Client: The target is the bacterial protein Mlr9303, with the sequence MTARGYVGSDFDLHQLVNHESREETATALERLLVSDRLAGRMGDRIVAGNARFRGRAGEQVRRDYIEFVLKETDLRIHACDYGWCVFQSETSRCGGEVAPSEAGRSPSVCLECANMVIEARHAPYWRDRRARNEALMPGANRMTAAVLIEAIDQCEYVLNRIGGDDEHI

The starting design is a 64-residue minibinder: QGPKRFLRELALFFFGDDDPSIFKEFEKKLEKFYENGEISDEEYERLRNKIRLFYRFHKELNAD

Backbone model:
């Protein structure tokens, strides 16, 4: 019994990881579908249409709906530090085919992508990105300053939408 | 990939919109696939039934 027992253990772990991943995905989707503080183009779309998920009927049904969607479709979401990608290759800006391209994705690319959702838990990333760009403004030449201002404006837009600077509202 | 992708598009539509006319549009797309020989009788019936399940969820979510 060389590596065969380990291979069987890998199979069991693979099934366990897939189950936990689906539970985490369903929990994340349920949170997103009831939020009114999202950024990103998919986030804006969810906020525009999500009142039905927040009502009494929605509270009783939305988990069953999400589980039906995850079972019956290839819908998946992909985490990163700055948001969730509700991946669709048809609208992807990063060049991904079955999942986001790590080489092609970035906060600026994903902010323009139809697939991106950003929520309050991503605020630390966006606050840090804003701070890093602000720290580079002193001494920047004209061209560099324009890039920094654009990045800062993106961060402020996101943080305003997700309430990332609102600790007591 | 095809059938699950087709249903994903329907599911994502309802993340941001509750217009029930989309169910007729998806049924027409499915009928066209069937008439063109792109899917089997079995696949057609299965997908049609799933569109109807999406419609039931839509009605339940809008019951309030």
């Amino acid at each position: 019994m060389t590596a065969r027992g380990y291979v069987g253990s890998d199979f069991d772990l693979h099934q366990l990881v897939n189950h936990e991943s689906r539970e985490e995905t369903a929990t994340a989707l349920e949170r997103l579908l009831v939020s009114d503080r999202l950024a990103g183009r998919m986030g804006d779309r969810i906020v525009a249409g999500n009142a039905r998920f927040r009502g009494r009927a929605g509270e009783q049904v939305r988990r069953d709906y999400i589980e039906f969607v995850l079972k019956e479709t290839d819908l998946r979401i992909h985490a990163c530090d700055y948001g969730w990608c509700v991946f669709q290759s048809e609208t992807s800006r990063c060049g991904g085919e079955v999942a986001p391209s790590e080489a092609g994705r970035s906060p600026s690319v994903c902010l323009e992508c139809a697939n991106m959702v950003i929520e309050a838990r991503h605020a630390p990333y966006w606050r840090d990105r804003r701070a890093r760009n602000e720290a580079l403004m002193p001494g920047a030449n004209r061209m560099t300053a324009a890039v920094l201002i654009e990045a800062i404006d993106q961060c402020e837009y996101v943080l305003n939408r997700i309430g990332g600077d609102d600790e007591h509202i | 990939q095809g059938p699950k992708r087709f249903l994903r598009e329907l599911a994502l539509f309802f993340f941001g919109d509750d217009d029930p006319s989309i169910f007729k549009e998806f049924e027409k797309k499915l009928e066209k696939f069937y008439e063109n020989g792109e899917i089997s009788d079995e696949e057609y019936e299965r997908l049609r039934n799933k569109i109807r399940l999406f419609y039931r969820f839509h009605k339940e979510l809008n019951a309030d």

Consultant: Every structure and effect here is a computed prediction, with nothing measured in a lab.

Client: What does the binder mutation L53R do in the first round?

Consultant: Predicted affinity rises, and L53R is carried forward. In binder helix 3, leucine and arginine both lie against target F68, so the local contacts do not explain the gain. Elsewhere, binder K4 adds a backbone hydrogen bond with target D74.

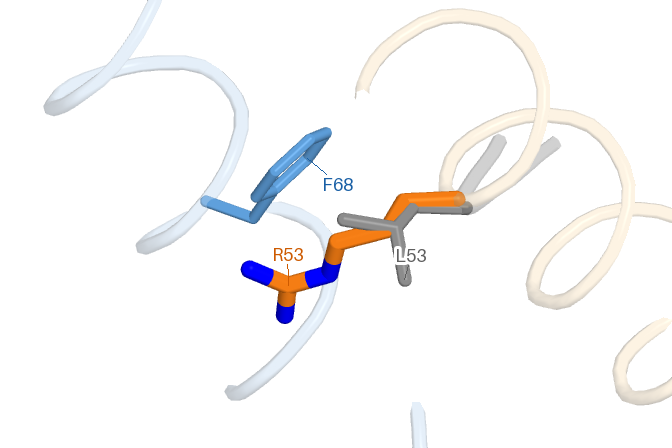
L53R beside target F68, with the old side chain gray, the new one orange and the target's residues blue. Only one of the repeated predictions is pictured each time, with dashes for its possible hydrogen bonds; the text counts only contacts that most of the models share.

Client: And F57N, in the same helix?

Consultant: It is predicted to bind far worse. Phenylalanine spreads over target D64, Y65 and F68, whereas the small, polar asparagine meets only target V61. This patch probably needs a broad ring to cover it.

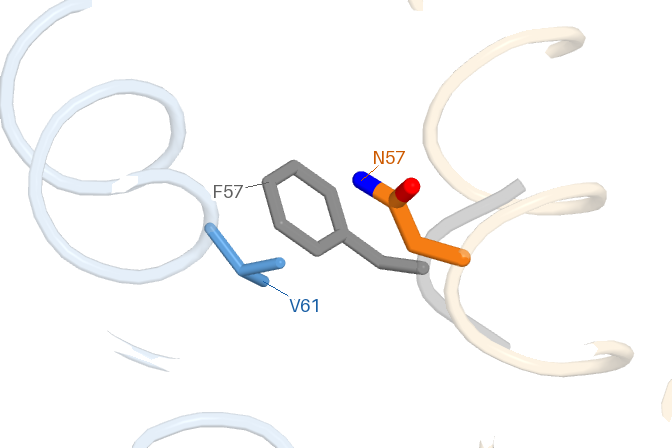
F57N near target V61, with the old binder laid onto the new pose.

Client: What about D17W/R53F?

Consultant: Predicted affinity falls sharply. In a binder loop, W17 keeps the backbone hydrogen bond to target R52 and adds contact with target F53. Binder position 53 shifts from target F68 to target D64. Both mutations replace a charge with an aromatic ring, and their effects cannot be separated.

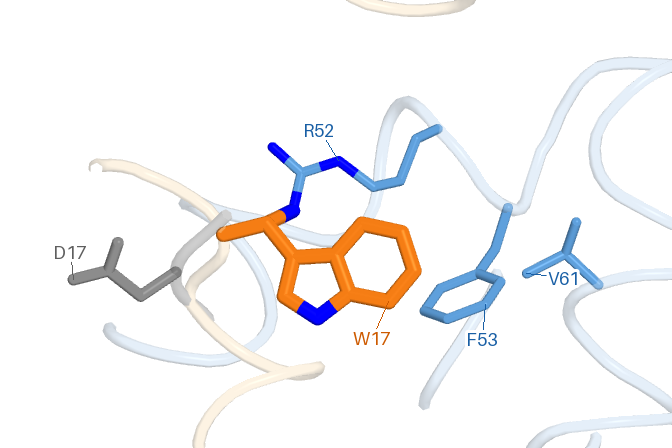
D17W with target R52, F53 and V61.

Client: How does F57L fare?

Consultant: It is expected to reduce affinity greatly. Leucine touches target V61 and D64 but misses the target's Y65 and F68 rings. Being hydrophobic is apparently insufficient here without the reach and flat face of phenylalanine.

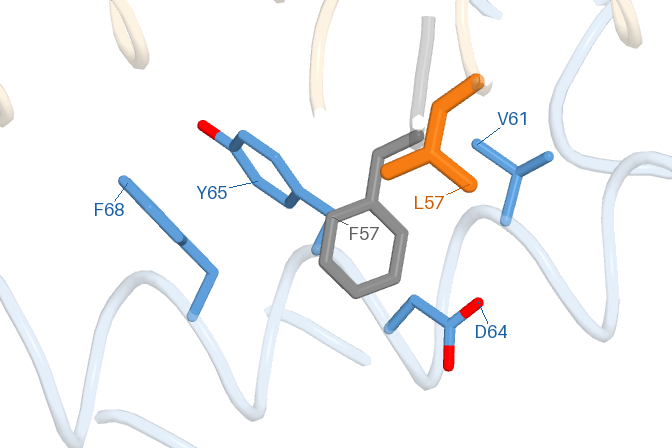
F57L with target V61, D64, Y65 and F68.

Client: What happens with L7S/F54L?

Consultant: The pair is predicted to bind much worse. In binder helix 1, S7 only grazes target T73, where leucine sits snugly. In helix 3, L54 keeps target Y65 and F68 but loses V69. Both side chains shrink, so thinner packing is a plausible cause, though neither mutation can be singled out.

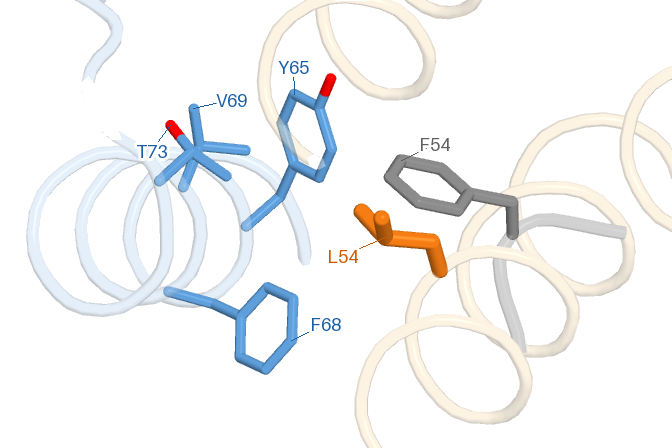
F54L with target Y65, F68, V69 and T73.

Client: And L61S?

Consultant: Predicted affinity falls steeply. Leucine, late in binder helix 3, rests against target F53 and V61, while serine merely brushes target R52. A short hydroxyl side chain likely leaves that hydrophobic patch uncovered.

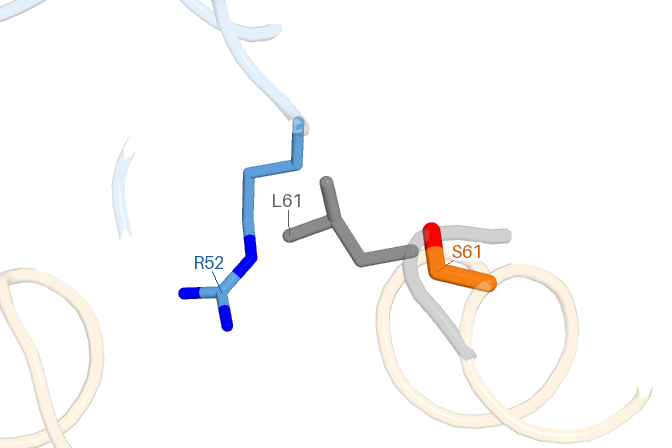
L61S near target R52, with the old binder laid onto the new pose.

Client: What does F15M do?

Consultant: It is expected to enhance affinity, making F15M/L53R the best design so far. Phenylalanine in binder helix 1 contacts target L29, L33, I46 and L75, while methionine contacts target L33 and Y65. Binder L12 also gains target M42 and V86, and binder R8 forms a salt bridge with target E90. The flexible methionine may let the helix settle more comfortably.

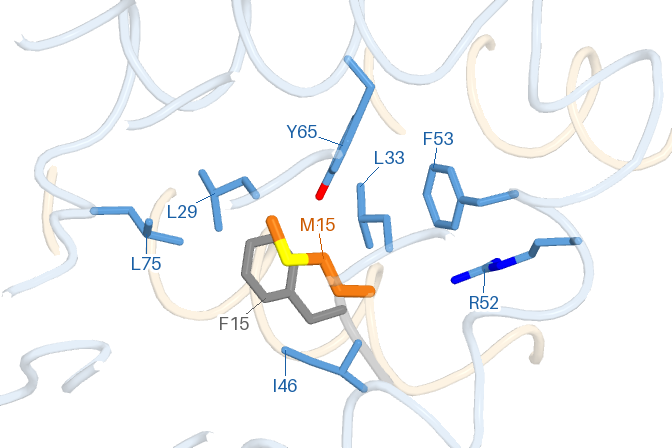
F15M among target L29, L33, I46, Y65 and L75.

Client: How does the round with D18V/D64N go?

Consultant: Predicted affinity is about the same, and neither mutation is kept. Binder V18 still touches target R52 but cannot make aspartate's salt bridge, which suggests that bridge is dispensable. The binder's terminal residue 64 has no lasting contact in either form.

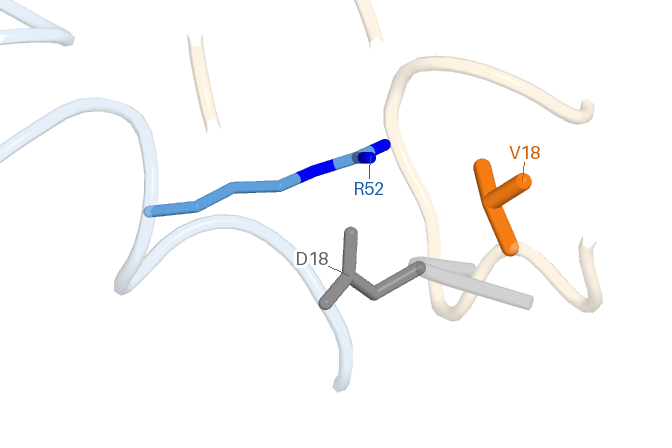
D18V beside target R52.

Client: What about R8Y?

Consultant: It is predicted to bind far worse. Arginine in binder helix 1 forms salt bridges with target D74 and E90. Tyrosine lies against target L75, V86 and Q88 and hydrogen-bonds to the backbone of target F87. Those contacts apparently cannot replace a positive charge between acidic residues.

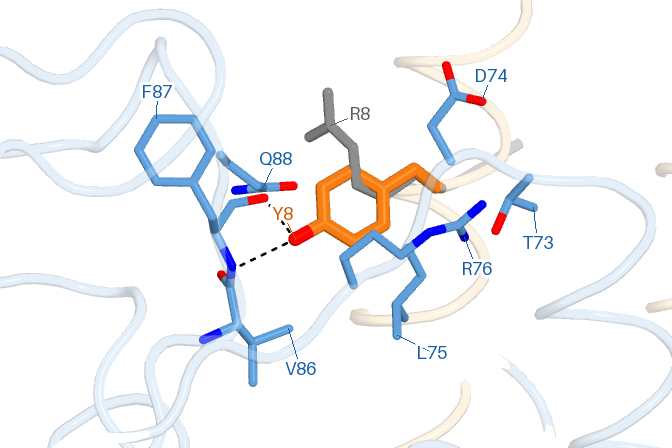
R8Y with target D74, L75, V86, F87 and Q88.

Client: And A11I/D64A?

Consultant: Predicted affinity falls a long way. The binder cannot be placed reliably, so its new contacts are unknown. Beforehand, binder A11 nestles against target V69 with its backbone hydrogen-bonded to target Y65, while binder D64 has no stable partner. Crowding by isoleucine is plausible, but this pair does not isolate it.

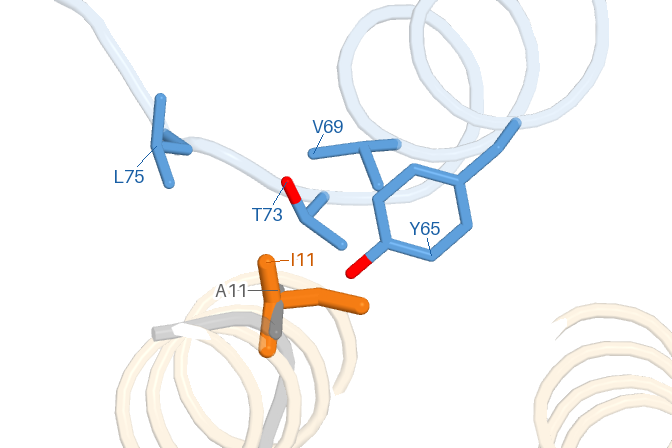
A11I with target Y65, V69, T73 and L75.

Client: What comes of K4I/R8Y?

Consultant: Together they are expected to reduce affinity greatly. Binder I4 keeps target T73 but loses lysine's contact with target D74. Binder Y8 again bonds to the backbone of target F87 and forfeits the salt bridges. R8Y alone causes a large drop, so the effect of K4I is unclear.

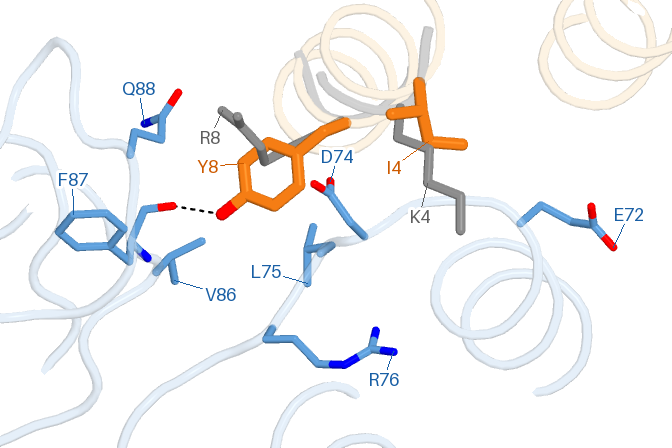
K4I/R8Y with target E72, D74, L75, F87 and Q88.

Client: How about L12W?

Consultant: Predicted affinity holds roughly level, so leucine stays. In binder helix 1, tryptophan keeps target M42, L75, V86 and Q88, reaches target T91 and A114, and hydrogen-bonds to target N115 and the V86 backbone. However, binder A11 and M15 lose their contacts with target Y65. There seems to be room for a large ring, with gains and losses offsetting each other.

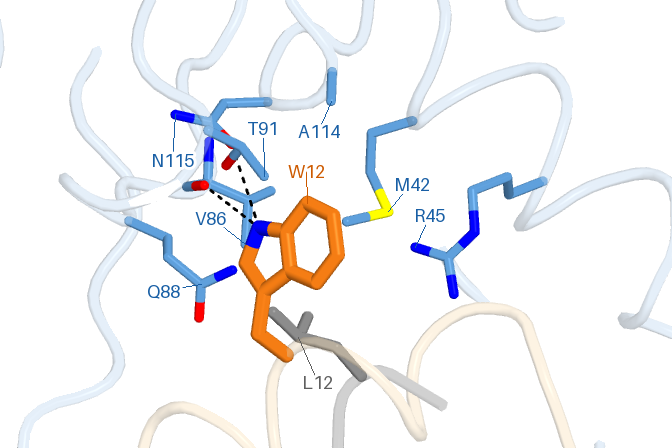
L12W with target M42, V86, Q88, T91, A114 and N115.

Client: What does A11Q do?

Consultant: It is predicted to bind much worse. Glutamine hydrogen-bonds to target T73 and touches L75, but gives up alanine's contacts with target Y65 and V69. Binder K4, L7 and R8 also lose packing around target T73 and D74, suggesting that the longer side chain displaces helix 1.

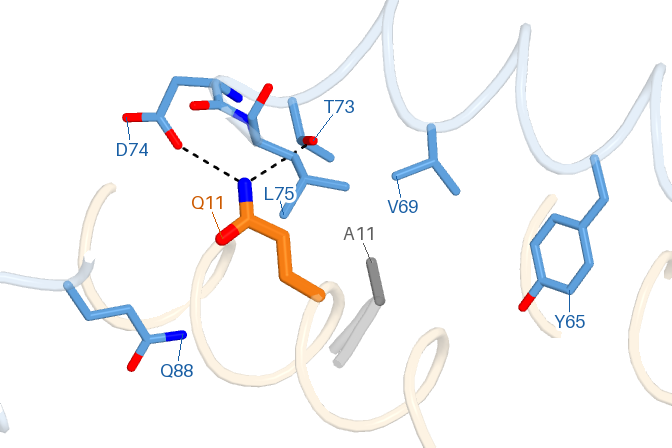
A11Q with target Y65, V69, T73, D74 and L75.

Client: And R53A?

Consultant: Predicted affinity is essentially unchanged, and arginine is retained. Alanine still touches target F68. A positive charge therefore seems unnecessary here, and the contacts leave the earlier benefit of replacing leucine unexplained.

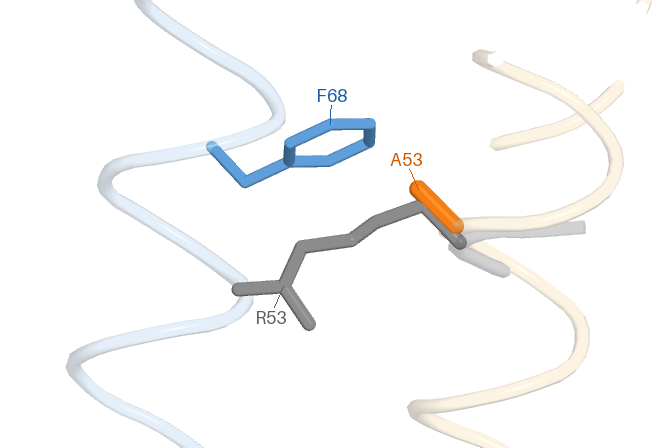
R53A beside target F68.

Client: What happens in the round with F14V/F57H?

Consultant: Predicted affinity falls. In binder helix 1, V14 keeps its contact with target Y65 and its backbone hydrogen bond to target R52, but loses target F53. Binder H57 keeps only target V61, losing D64, Y65 and F68. Histidine may be too small and polar for that patch, though either mutation could be responsible.

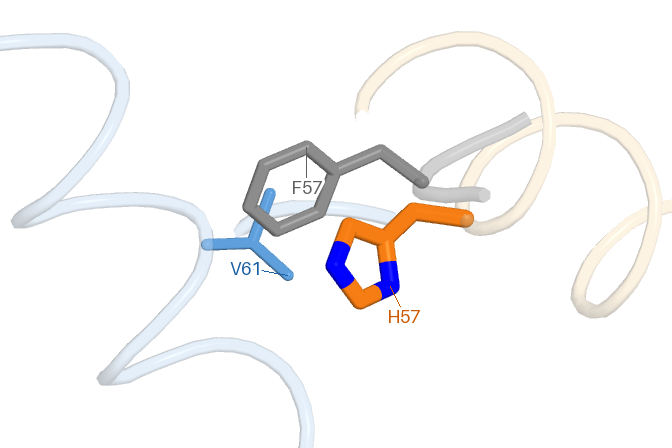
F57H near target V61, with the old binder laid onto the new pose.

Client: How does A11V fare?

Consultant: It is predicted to bind worse. Valine still meets target V69, but the backbone hydrogen bond to target Y65 disappears, as does binder M15's contact with that tyrosine. Together with the glutamine and isoleucine rounds, this suggests that helix 1 needs a very small residue here to sit close.

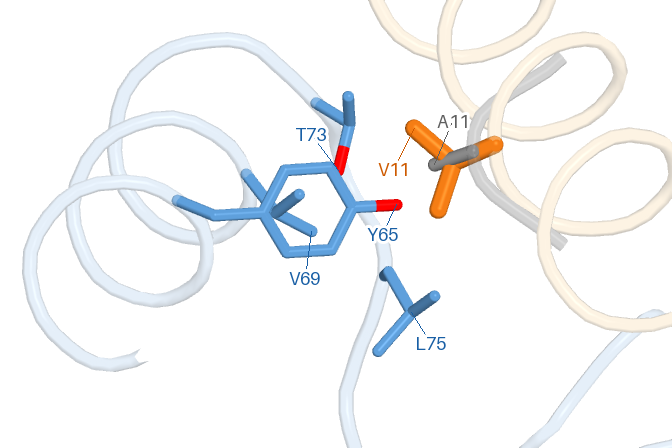
A11V with target Y65, V69, T73 and L75.

Client: What about R8M?

Consultant: It is expected to reduce affinity. Methionine preserves the packing against target D74 and L75 but cannot form salt bridges with target D74 and E90. With no other contacts changing, this is the clearest sign that arginine's charge matters.

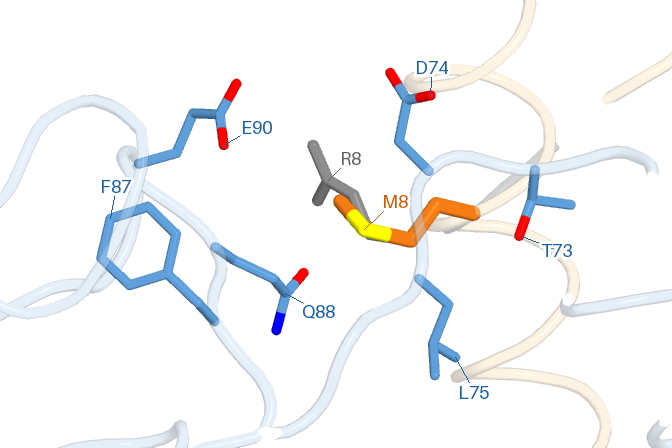
R8M with target D74, L75, Q88 and E90.

Client: And E60L?

Consultant: Predicted affinity falls sharply. Glutamate in binder helix 3 only skims target A57 and V61, and leucine makes no consistent contact, so local packing does not explain the drop. Farther away, binder K4 and R8 lose packing against target D74, and binder A11 against target V69, hinting that the whole binder shifts.

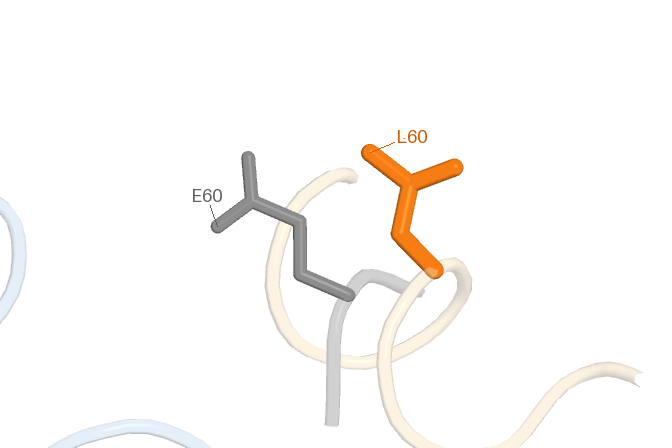
E60L, with the old binder laid onto the new pose and no target residue close enough to draw.

Client: What does F13A/F57Y do?

Consultant: It is predicted to bind better than the best design so far, and both mutations are kept. Binder Y57 preserves the ring's contacts with target V61, D64, Y65 and F68, and adds hydrogen bonds to the side chain and backbone of target D64. Binder R53 gains a salt bridge with that same aspartate. Binder position 13 hardly reaches target R45 before or after. Tyrosine's hydroxyl is a plausible contributor, but neither mutation is tried alone.

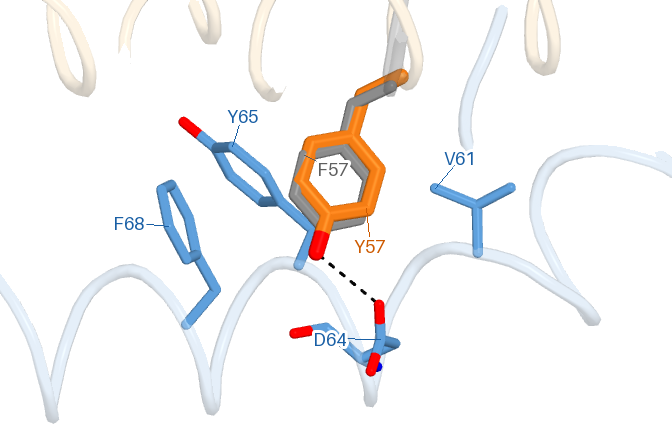
F57Y with target V61, D64, Y65 and F68.

Client: Which design is best overall?

Consultant: F13A/F15M/L53R/F57Y, which is predicted to bind far better than the start and has a confidently modelled interface. Its sequence is QGPKRFLRELALAFMGDDDPSIFKEFEKKLEKFYENGEISDEEYERLRNKIRRFYRYHKELNAD

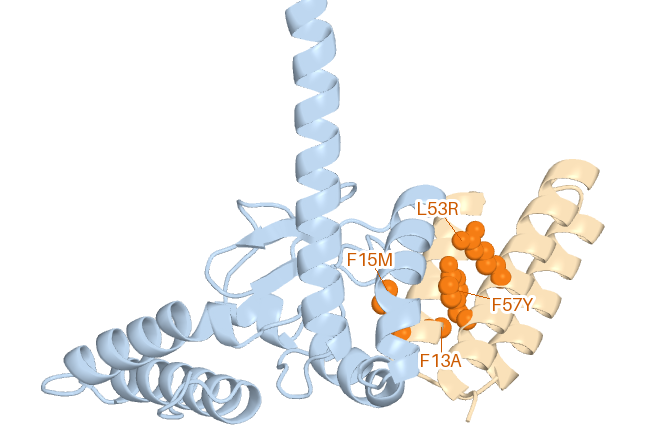
The final complex, with the target pale blue, the binder pale orange and the side chains that differ from the start as orange spheres.

Client: So what does this target want from a binder?

Consultant: The predictions favor a hydrophobic face built from binder helices 1 and 3, with matching charges at its edges. On helix 1, they favor arginine at position 8 to pair with target D74 and E90, alanine at 11 to fit against target Y65 and V69, and methionine over phenylalanine at 15. Position 12 accepts leucine or tryptophan.

On helix 3, they favor phenylalanine or tyrosine at 57 to cover target Y65 and F68, with tyrosine also bonding to target D64, and leucine at 61 against target F53 and V61. Binder position 53 takes arginine or alanine, and binder E60 is worth keeping despite its slight contact. Binder L7, F14 and F54 also seem worth preserving, though that evidence comes from paired mutations.

The changes to avoid, by these predictions, are removing the charge at binder position 8, enlarging 11, putting leucine at 60, and shrinking the side chains at 57 or 61.